User: My target is a bacterial PPOX class F420-dependent oxidoreductase of the TIGR03668 family: MDRPEALRRLSEARVGRLASADAGGIPHVVPFVFAVDGETVYWAVDQKPKRSRELKRLSNIRENPNVELVVDHYEEDWDRVWWIRAGGPARILEDGEESERAGRLLQEKYRQYRADPPGGPVVAIEIARLSWWQAAG

My starting design is a 75-residue minibinder: GMMDLPKETATKVMFAMAKELGDDEARALAEMLAATPEDDGEDIDQIVLVFYVLYGDEFDAFMAKYGDEYGYHHH

Predicted starting complex, target first:
């Protein structure tokens, strides 16, 4: 696997795991969905007023913008497994052309977002680091 | 839809579906949701969203058949 193929597999993956940390380095990991445009990963905050406290991912990013995500393929034929890890700084997008474009990409990729568009900001992750592993096959 | 279910109901449905499908990934998501504190609303919503992204067609079929048992009204 080379960098263009790793980016393609990252872009096609439908579910990943997102890691963030507060200023003290306490980690948080959650499954998430996302879209890729060039070397930027976008995900949406579903900010509905029913929450009693701020989303942990957002508060972590405000304290520490460095995030990491992993996507993988697991199956029992271990000659066919692989993973891709992407990391870099996150930016919270409240509005603007980039935010609107990210929203369209997310709705194109996920029928769930077409049915119920997210109401909160978009987060953009710059892919500053990309690494991968693939079984020999 | 599924995103509107209370955590307890979503957890029960996800376990029941994982058993019916015989699917270890579905069970892992159900176990993760069950272990998530009620006040971690972001984590709850993300786990349920990911489950529905992966198993949405199966959820719709399951609730068409069994939804009355969970107080679910089909939309």
């Amino acid at each position: 696997m080379d960098r263009p193929e790793a980016l393609r597999r990252l872009s096609e993956a439908r579910v990943g795991r997102l890691a963030s940390a507060d200023a003290g380095g306490i980690p948080h990991v959650v499954p998430f969905v996302f879209a890729v445009d060039g070397e930027t990963v976008y995900w949406a905050v579903d900010q509905k007023p029913k929450r009693s406290r701020e989303l942990k991912r957002l508060s972590n990013i405000r304290e520490n913008p460095n995030v990491e995500l992993v996507v993988d393929h697991y199956e029992e034929d271990w000659d066919r497994v692989w993973w891709i890890r992407a990391g870099g700084p996150a930016r919270i997008l409240e509005d603007g052309e980039e935010s609107e474009r990210a929203g369209r990409l997310l709705q194109e990729k996920y029928r769930q977002y077409r049915a119920d568009p997210p109401g909160g900001p978009v987060v953009a992750i710059e892919i500053a680091r990309l690494s991968w592993w693939q079984a020999a096959g | 839809g599924m995103m509107d279910l209370p955590k307890e109901t979503a957890t029960k449905v996800m376990f029941a579906m994982a058993k019916e499908l015989g699917d270890d990934e579905a069970r892992a998501l159900a176990e993760m949701l069950a272990a998530t504190p009620e006040d971690d609303g972001e984590d709850i919503d993300q786990i349920v969203l990911v489950f529905y992204v992966l198993y949405g067609d199966e959820f719709d079929a399951f609730m068409a058949k069994y939804g009355d048992e969970y107080g679910y009204h089909h939309h």

How does it sit on the target?

Reply: The structures described here are computed models, and every binding outcome is a prediction drawn from them, not a measurement.

The binder leans mainly on helix 3. In its nonpolar middle, I47, V50, V53 and L54 cover a patch formed by the target's V15, P31, F32, V33 and Y110. Binder Q46 lies against target V30 and R57, while binder L49 and Y52 meet target Q112. Acidic residues flank this core: binder D40, E42, D45 and D57 pair with target R53, R57, R51 and R111, respectively, and binder D43 hydrogen-bonds to target H28. From helix 2, binder M32 reaches target P31.

User: What happens with Y52F and V53A in the binder?

Reply: This candidate is predicted to bind worse, so the starting design stays. Both helix 3 residues originally touch target Q112, and V53 also meets target V33 and Y110. The candidate cannot be placed reliably, leaving its new contacts unknown. Alanine may leave a gap in the core, but its effect cannot be separated from the loss of the tyrosine hydroxyl.

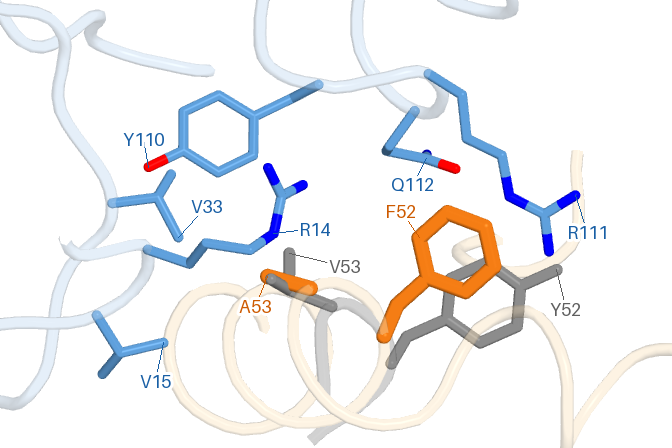
Binder Y52F and V53A near target V33, Y110 and Q112, with old side chains gray, new ones orange and target residues blue. Here and below, any dashes link polar atoms that lie close in one sampled model; the text follows the consensus of the predictions, so the two can differ.

User: How about M3V with L54R?

Reply: The pair ranks worse than the starting design and is dropped. Binder M3 is a loop residue with no lasting target contact, whereas L54 in helix 3 rests on target V15. No dependable pose emerges, though putting a long, charged arginine on a nonpolar patch is a plausible cause.

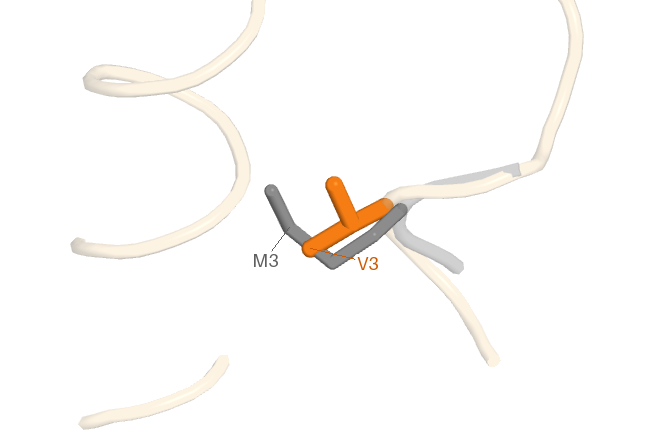
Binder M3V, with no target residue near enough to draw.

User: What does V50I do?

Reply: It is predicted to be harmful and is not kept. Binder V50 nestles against target V15, P31 and F32, while the isoleucine version has no trustworthy placement. Since isoleucine adds just one carbon and stays nonpolar, the site may have little spare room.

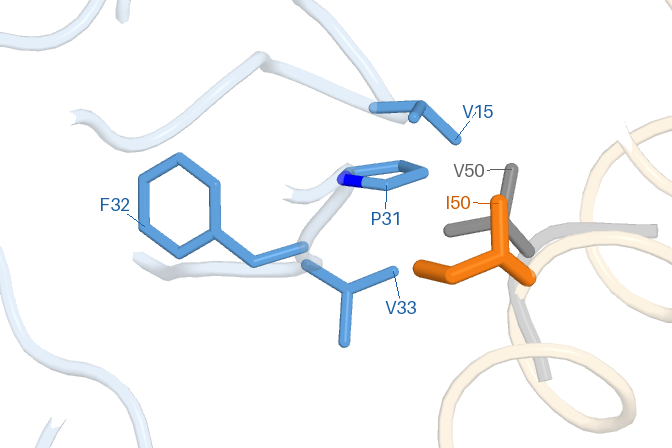
Binder V50I beside target V15, P31, F32 and V33.

User: And E42D together with Q46F?

Reply: That is a predicted gain, making this the best design so far. Binder F46 keeps glutamine's contacts with target V30 and R57 and adds target F32 and W43. The shorter binder D42 still touches target L55 but lacks glutamate's hydrogen bonds to the target backbone.

The binder also shifts. Its E25, L29 and V53 gain target V15, P31 and Y113, respectively, while its D39, L49 and V50 lose target R53, Y113 and V15. The rearranged packing may help, but neither mutation can be credited alone.

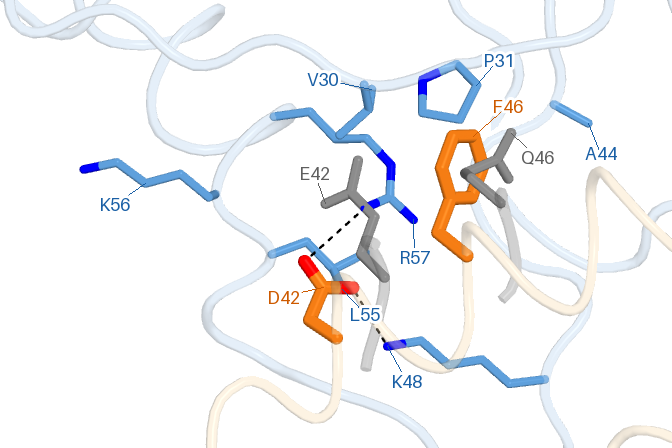
Binder E42D and Q46F among target V30, P31, L55 and R57.

User: From there, what about L49V and L54K?

Reply: Predicted binding is greatly reduced, and both are discarded. In the best design so far, binder L49 has no stable partner, while L54 lies against target R14, V15 and V33. The candidate's pose is uncertain. Lysine could spoil that packing and repel target R14, echoing L54R, although both mutations come with a second change.

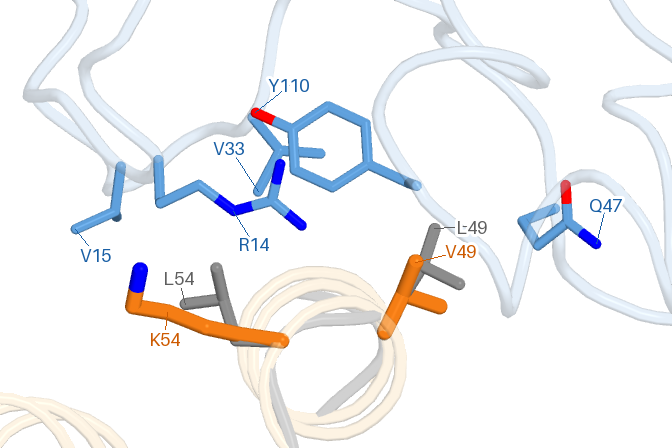
Binder L49V and L54K, overlaid on the earlier design's pose, near target R14, V15, V33 and Q47.

User: What if F46Q is combined with L49N?

Reply: This candidate ranks better and becomes the best design so far. The restored binder Q46 gives up the ring's contacts with target F32 and W43, still touches target V30 and R57, and hydrogen-bonds to R57 and the backbone of target P31. Binder N49 touches and hydrogen-bonds to target D46, where leucine had no steady contact. Binder D42 also gains a bond to the backbone of target K56. Polar partners seem to suit this region, though the two mutations' shares are unknown.

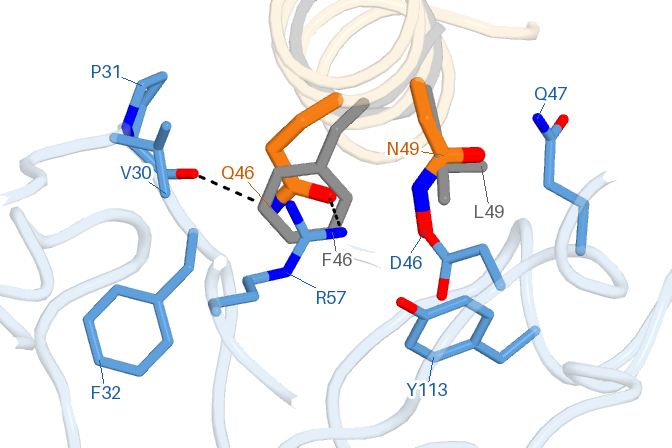
Binder F46Q and L49N with target V30, P31, D46 and R57.

User: How does G41Q fare?

Reply: It is predicted to be helpful and is carried forward with D42 and N49. Neither glycine nor glutamine at this helix 3 position holds a target contact, so direct contacts do not explain the gain. Glutamine may stabilize the helix better than flexible glycine. Nearby, binder D45 gains a salt bridge to target K50, and binder D42 trades its links to target K56 and R57 for a backbone hydrogen bond with target Q47.

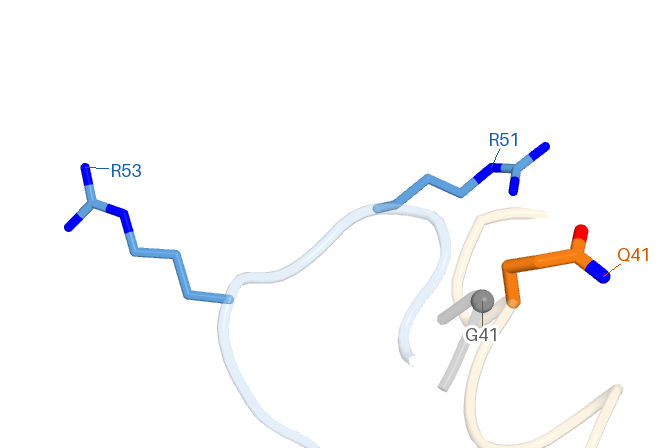
Binder G41Q near target R51 and R53.

User: What comes of A28G plus V53P?

Reply: A large predicted loss, so neither is kept. Binder A28 in helix 2 only grazes target R17, and glycine loses that touch. Binder P53 meets target V33, Y110 and Y113 just as valine does, but the bonds from binder D42 to target Q47 and binder D45 to target K50 disappear. Proline lacks the backbone hydrogen a helix needs and glycine loosens helices, so either could weaken the fold.

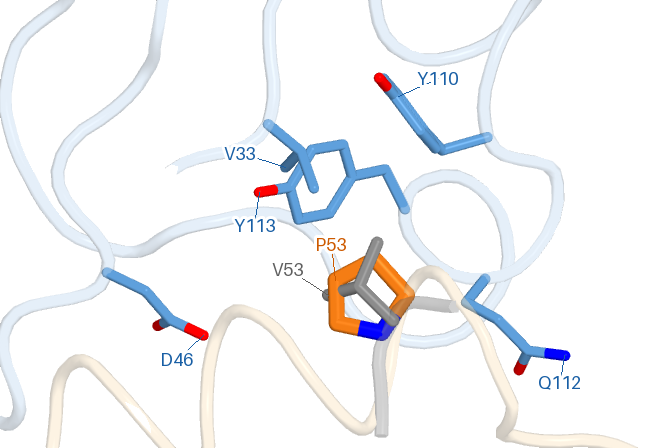
Binder V53P against target V33, Y110 and Y113.

User: And L29I with D43E?

Reply: This candidate ranks far worse and is set aside. Binder L29 in helix 2 rests on target P31, a contact isoleucine fails to hold. Binder E43 keeps aspartate's hydrogen bond to target H28, yet binder D42 loses target Q47 and L55, and binder Q46 loses target V30. Altered branching or the longer acid might nudge the helices out of place.

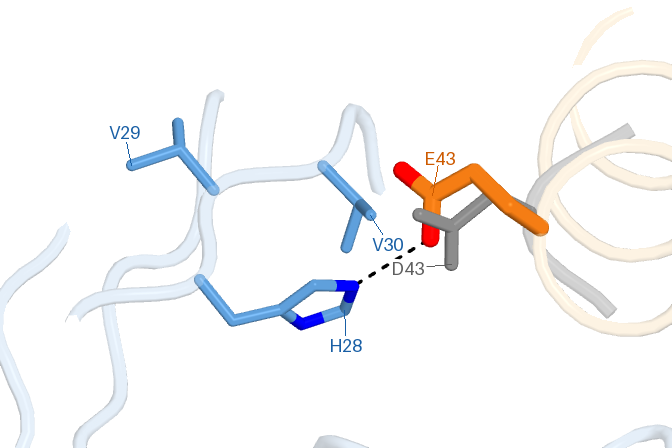
Binder D43E beside target H28, V29 and V30.

User: What is the result of M32R and D42E?

Reply: Predicted binding is about unchanged, so the best design so far stands. Binder R32 swaps methionine's contact with target P31 for a hydrogen bond to the backbone of target V29. Binder E42 retains target L55 and bonds to the backbone of target K56 in place of the link to Q47. These look like even trades, though opposing effects could be cancelling.

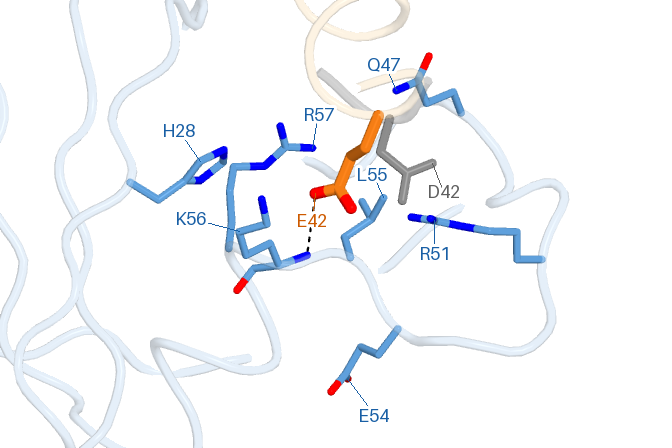
Binder D42E near target Q47, L55 and K56.

User: How about G56Q?

Reply: It is predicted to bind worse, so glycine stays. Binder G56 in helix 3 just brushes target Q112, and glutamine presses against it more fully. Meanwhile, binder D42 and D45 lose their bonds to target Q47 and K50. Extra bulk at one end of the helix may disturb the other.

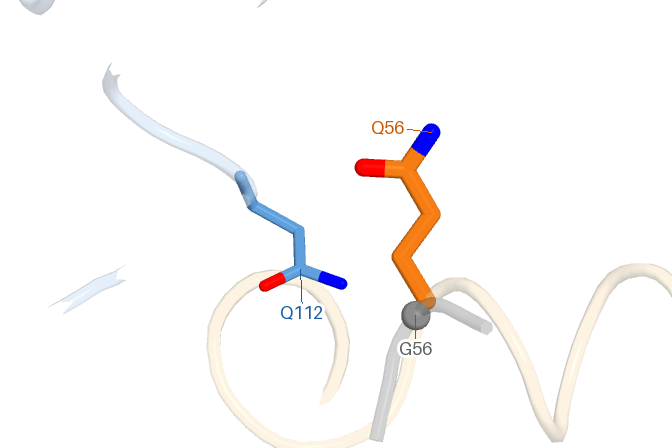
Binder G56Q next to target Q112.

User: What do D23S and D45E do together?

Reply: They are predicted to be harmless, but bring no advantage and are not adopted. Binder loop position 23 has no regular target partner with either residue. Binder E45 forms a salt bridge with target R51, replacing aspartate's with K50. This basic target loop seems able to accommodate either acid.

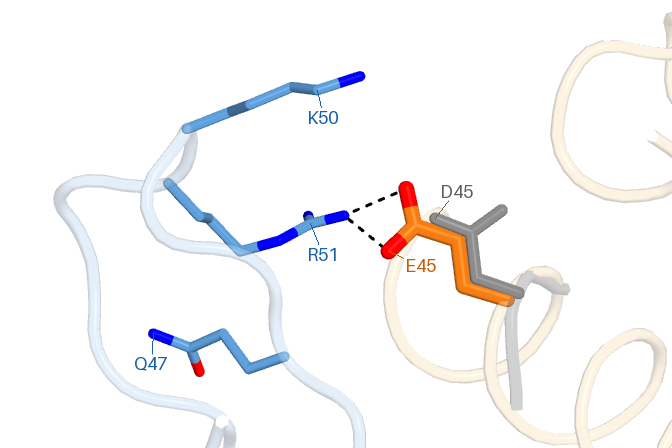
Binder D45E with target Q47, K50 and R51.

User: And I47T?

Reply: It ranks about the same, and isoleucine is retained. Binder I47 sits against target P31, which the smaller, more polar threonine scarcely reaches. That particular contact appears to contribute little.

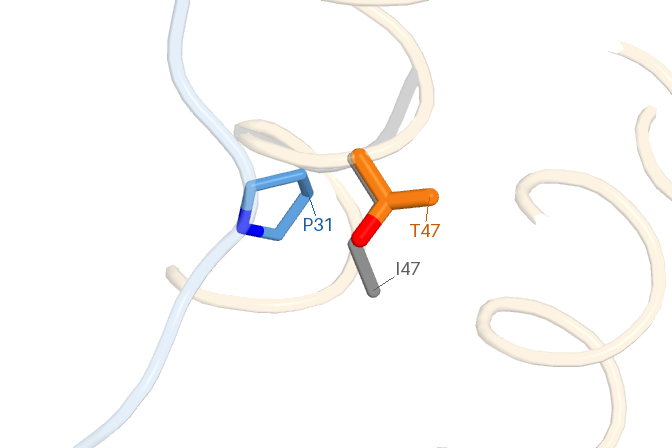
Binder I47T beside target P31.

User: What happens with A28Q and V53Y?

Reply: The pair is predicted to be very harmful and is dropped. Binder Q28 skims target R17 much as alanine does. Binder Y53 keeps target V33 and Y113, loses Y110, and adds contact with target Q112 and a hydrogen bond to target D46. Binder D42 also loses its bond to target Q47. The ring may be too large for valine's site despite its new hydrogen bond, although A28Q could contribute.

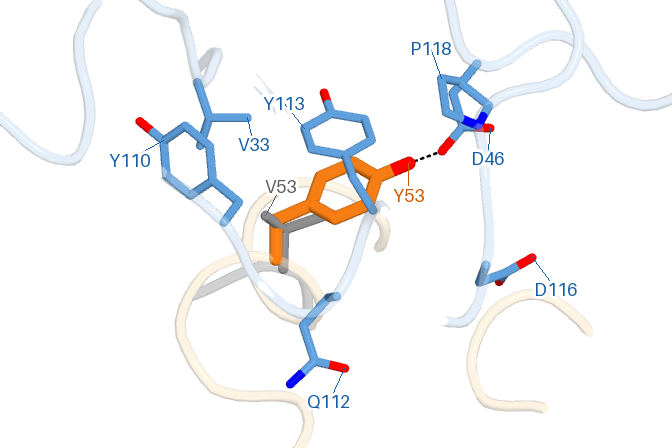
Binder V53Y among target V33, D46, Y110, Q112 and Y113.

User: How does M32D compare?

Reply: Predicted binding is essentially unchanged, and methionine stays. Binder D32 gives up contact with target P31 and forms a salt bridge with target R17. Together with M32R, this suggests an adaptable position where different side chains find different partners.

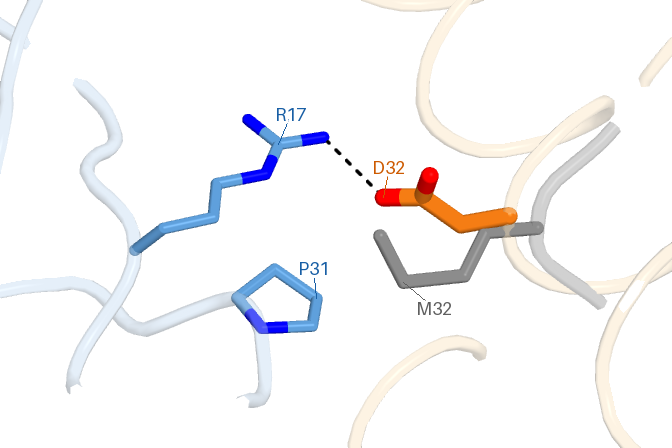
Binder M32D near target R17 and P31.

User: What about Q41E with D42E?

Reply: This candidate ranks about level with the best design so far and does not replace it. Binder position 41 still has no consistent contact. Binder E42 again keeps target L55 and exchanges the link to target Q47 for one to the backbone of K56. Either acid seems acceptable there.

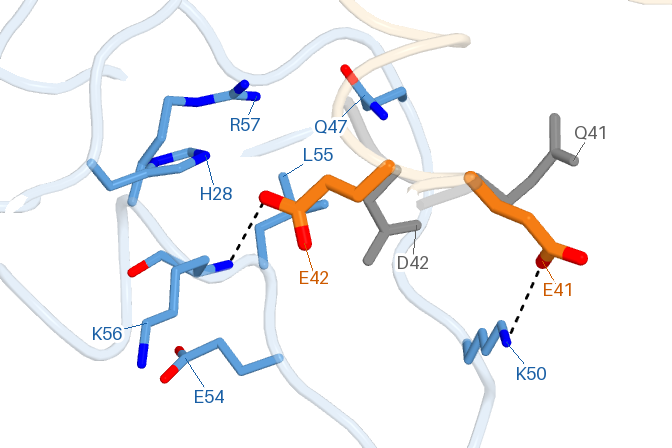
Binder Q41E and D42E near target Q47, K50, L55 and K56.

User: And Q46D?

Reply: It is predicted to bind far worse, so glutamine stays. Binder Q46 touches target V30 and makes hydrogen bonds with target P31, Q47 and R57. Aspartate replaces that network with a salt bridge to target R57 and contact with target L55, while binder D42 and D45 turn from target Q47 and K50 toward R51. Since phenylalanine is accommodated here in an earlier design, short reach or added charge is a likelier problem than lost hydrogen bonds alone.

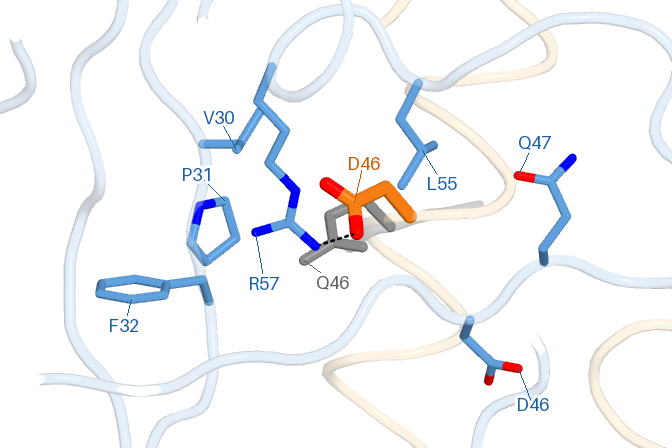
Binder Q46D among target V30, P31, Q47, L55 and R57.

User: Which design is best overall?

Reply: The one carrying G41Q, E42D and L49N. It is predicted to bind far better than the start, and its interface is modeled with confidence.

Its sequence is: GMMDLPKETATKVMFAMAKELGDDEARALAEMLAATPEDDQDDIDQIVNVFYVLYGDEFDAFMAKYGDEYGYHHH

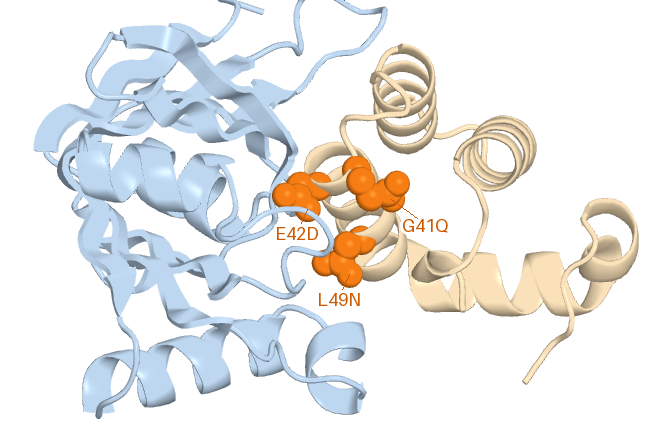
The final complex, with the target pale blue, the binder pale orange and the side chains from G41Q, E42D and L49N as orange spheres.

User: What does this target want from a binder?

Reply: The predictions favor a helix with a closely fitted nonpolar core: binder V50 on target P31 and F32, binder V53 on target V33, Y110 and Y113, and binder L54 on target R14, V15 and V33. From helix 2, binder L29 adds contact with target P31.

Beside that core, they favor neutral hydrogen-bonding side chains, with binder Q46 reaching target P31 and R57 and binder N49 reaching target D46. Acids line the rim, where binder E25, D43, D45 and D57 meet target R17, H28, K50 and R111. Binder positions 42 and 45 appear to take either acid, 32 and 47 tolerate the changes tried, and 41 does better as glutamine than glycine.

The predictions argue against isoleucine at binder position 50, aspartate at 46 and added bulk at 56. With less certainty, because the mutations come in pairs, they also disfavor positive charge at 54, alanine, proline or tyrosine at 53, and L29I combined with D43E.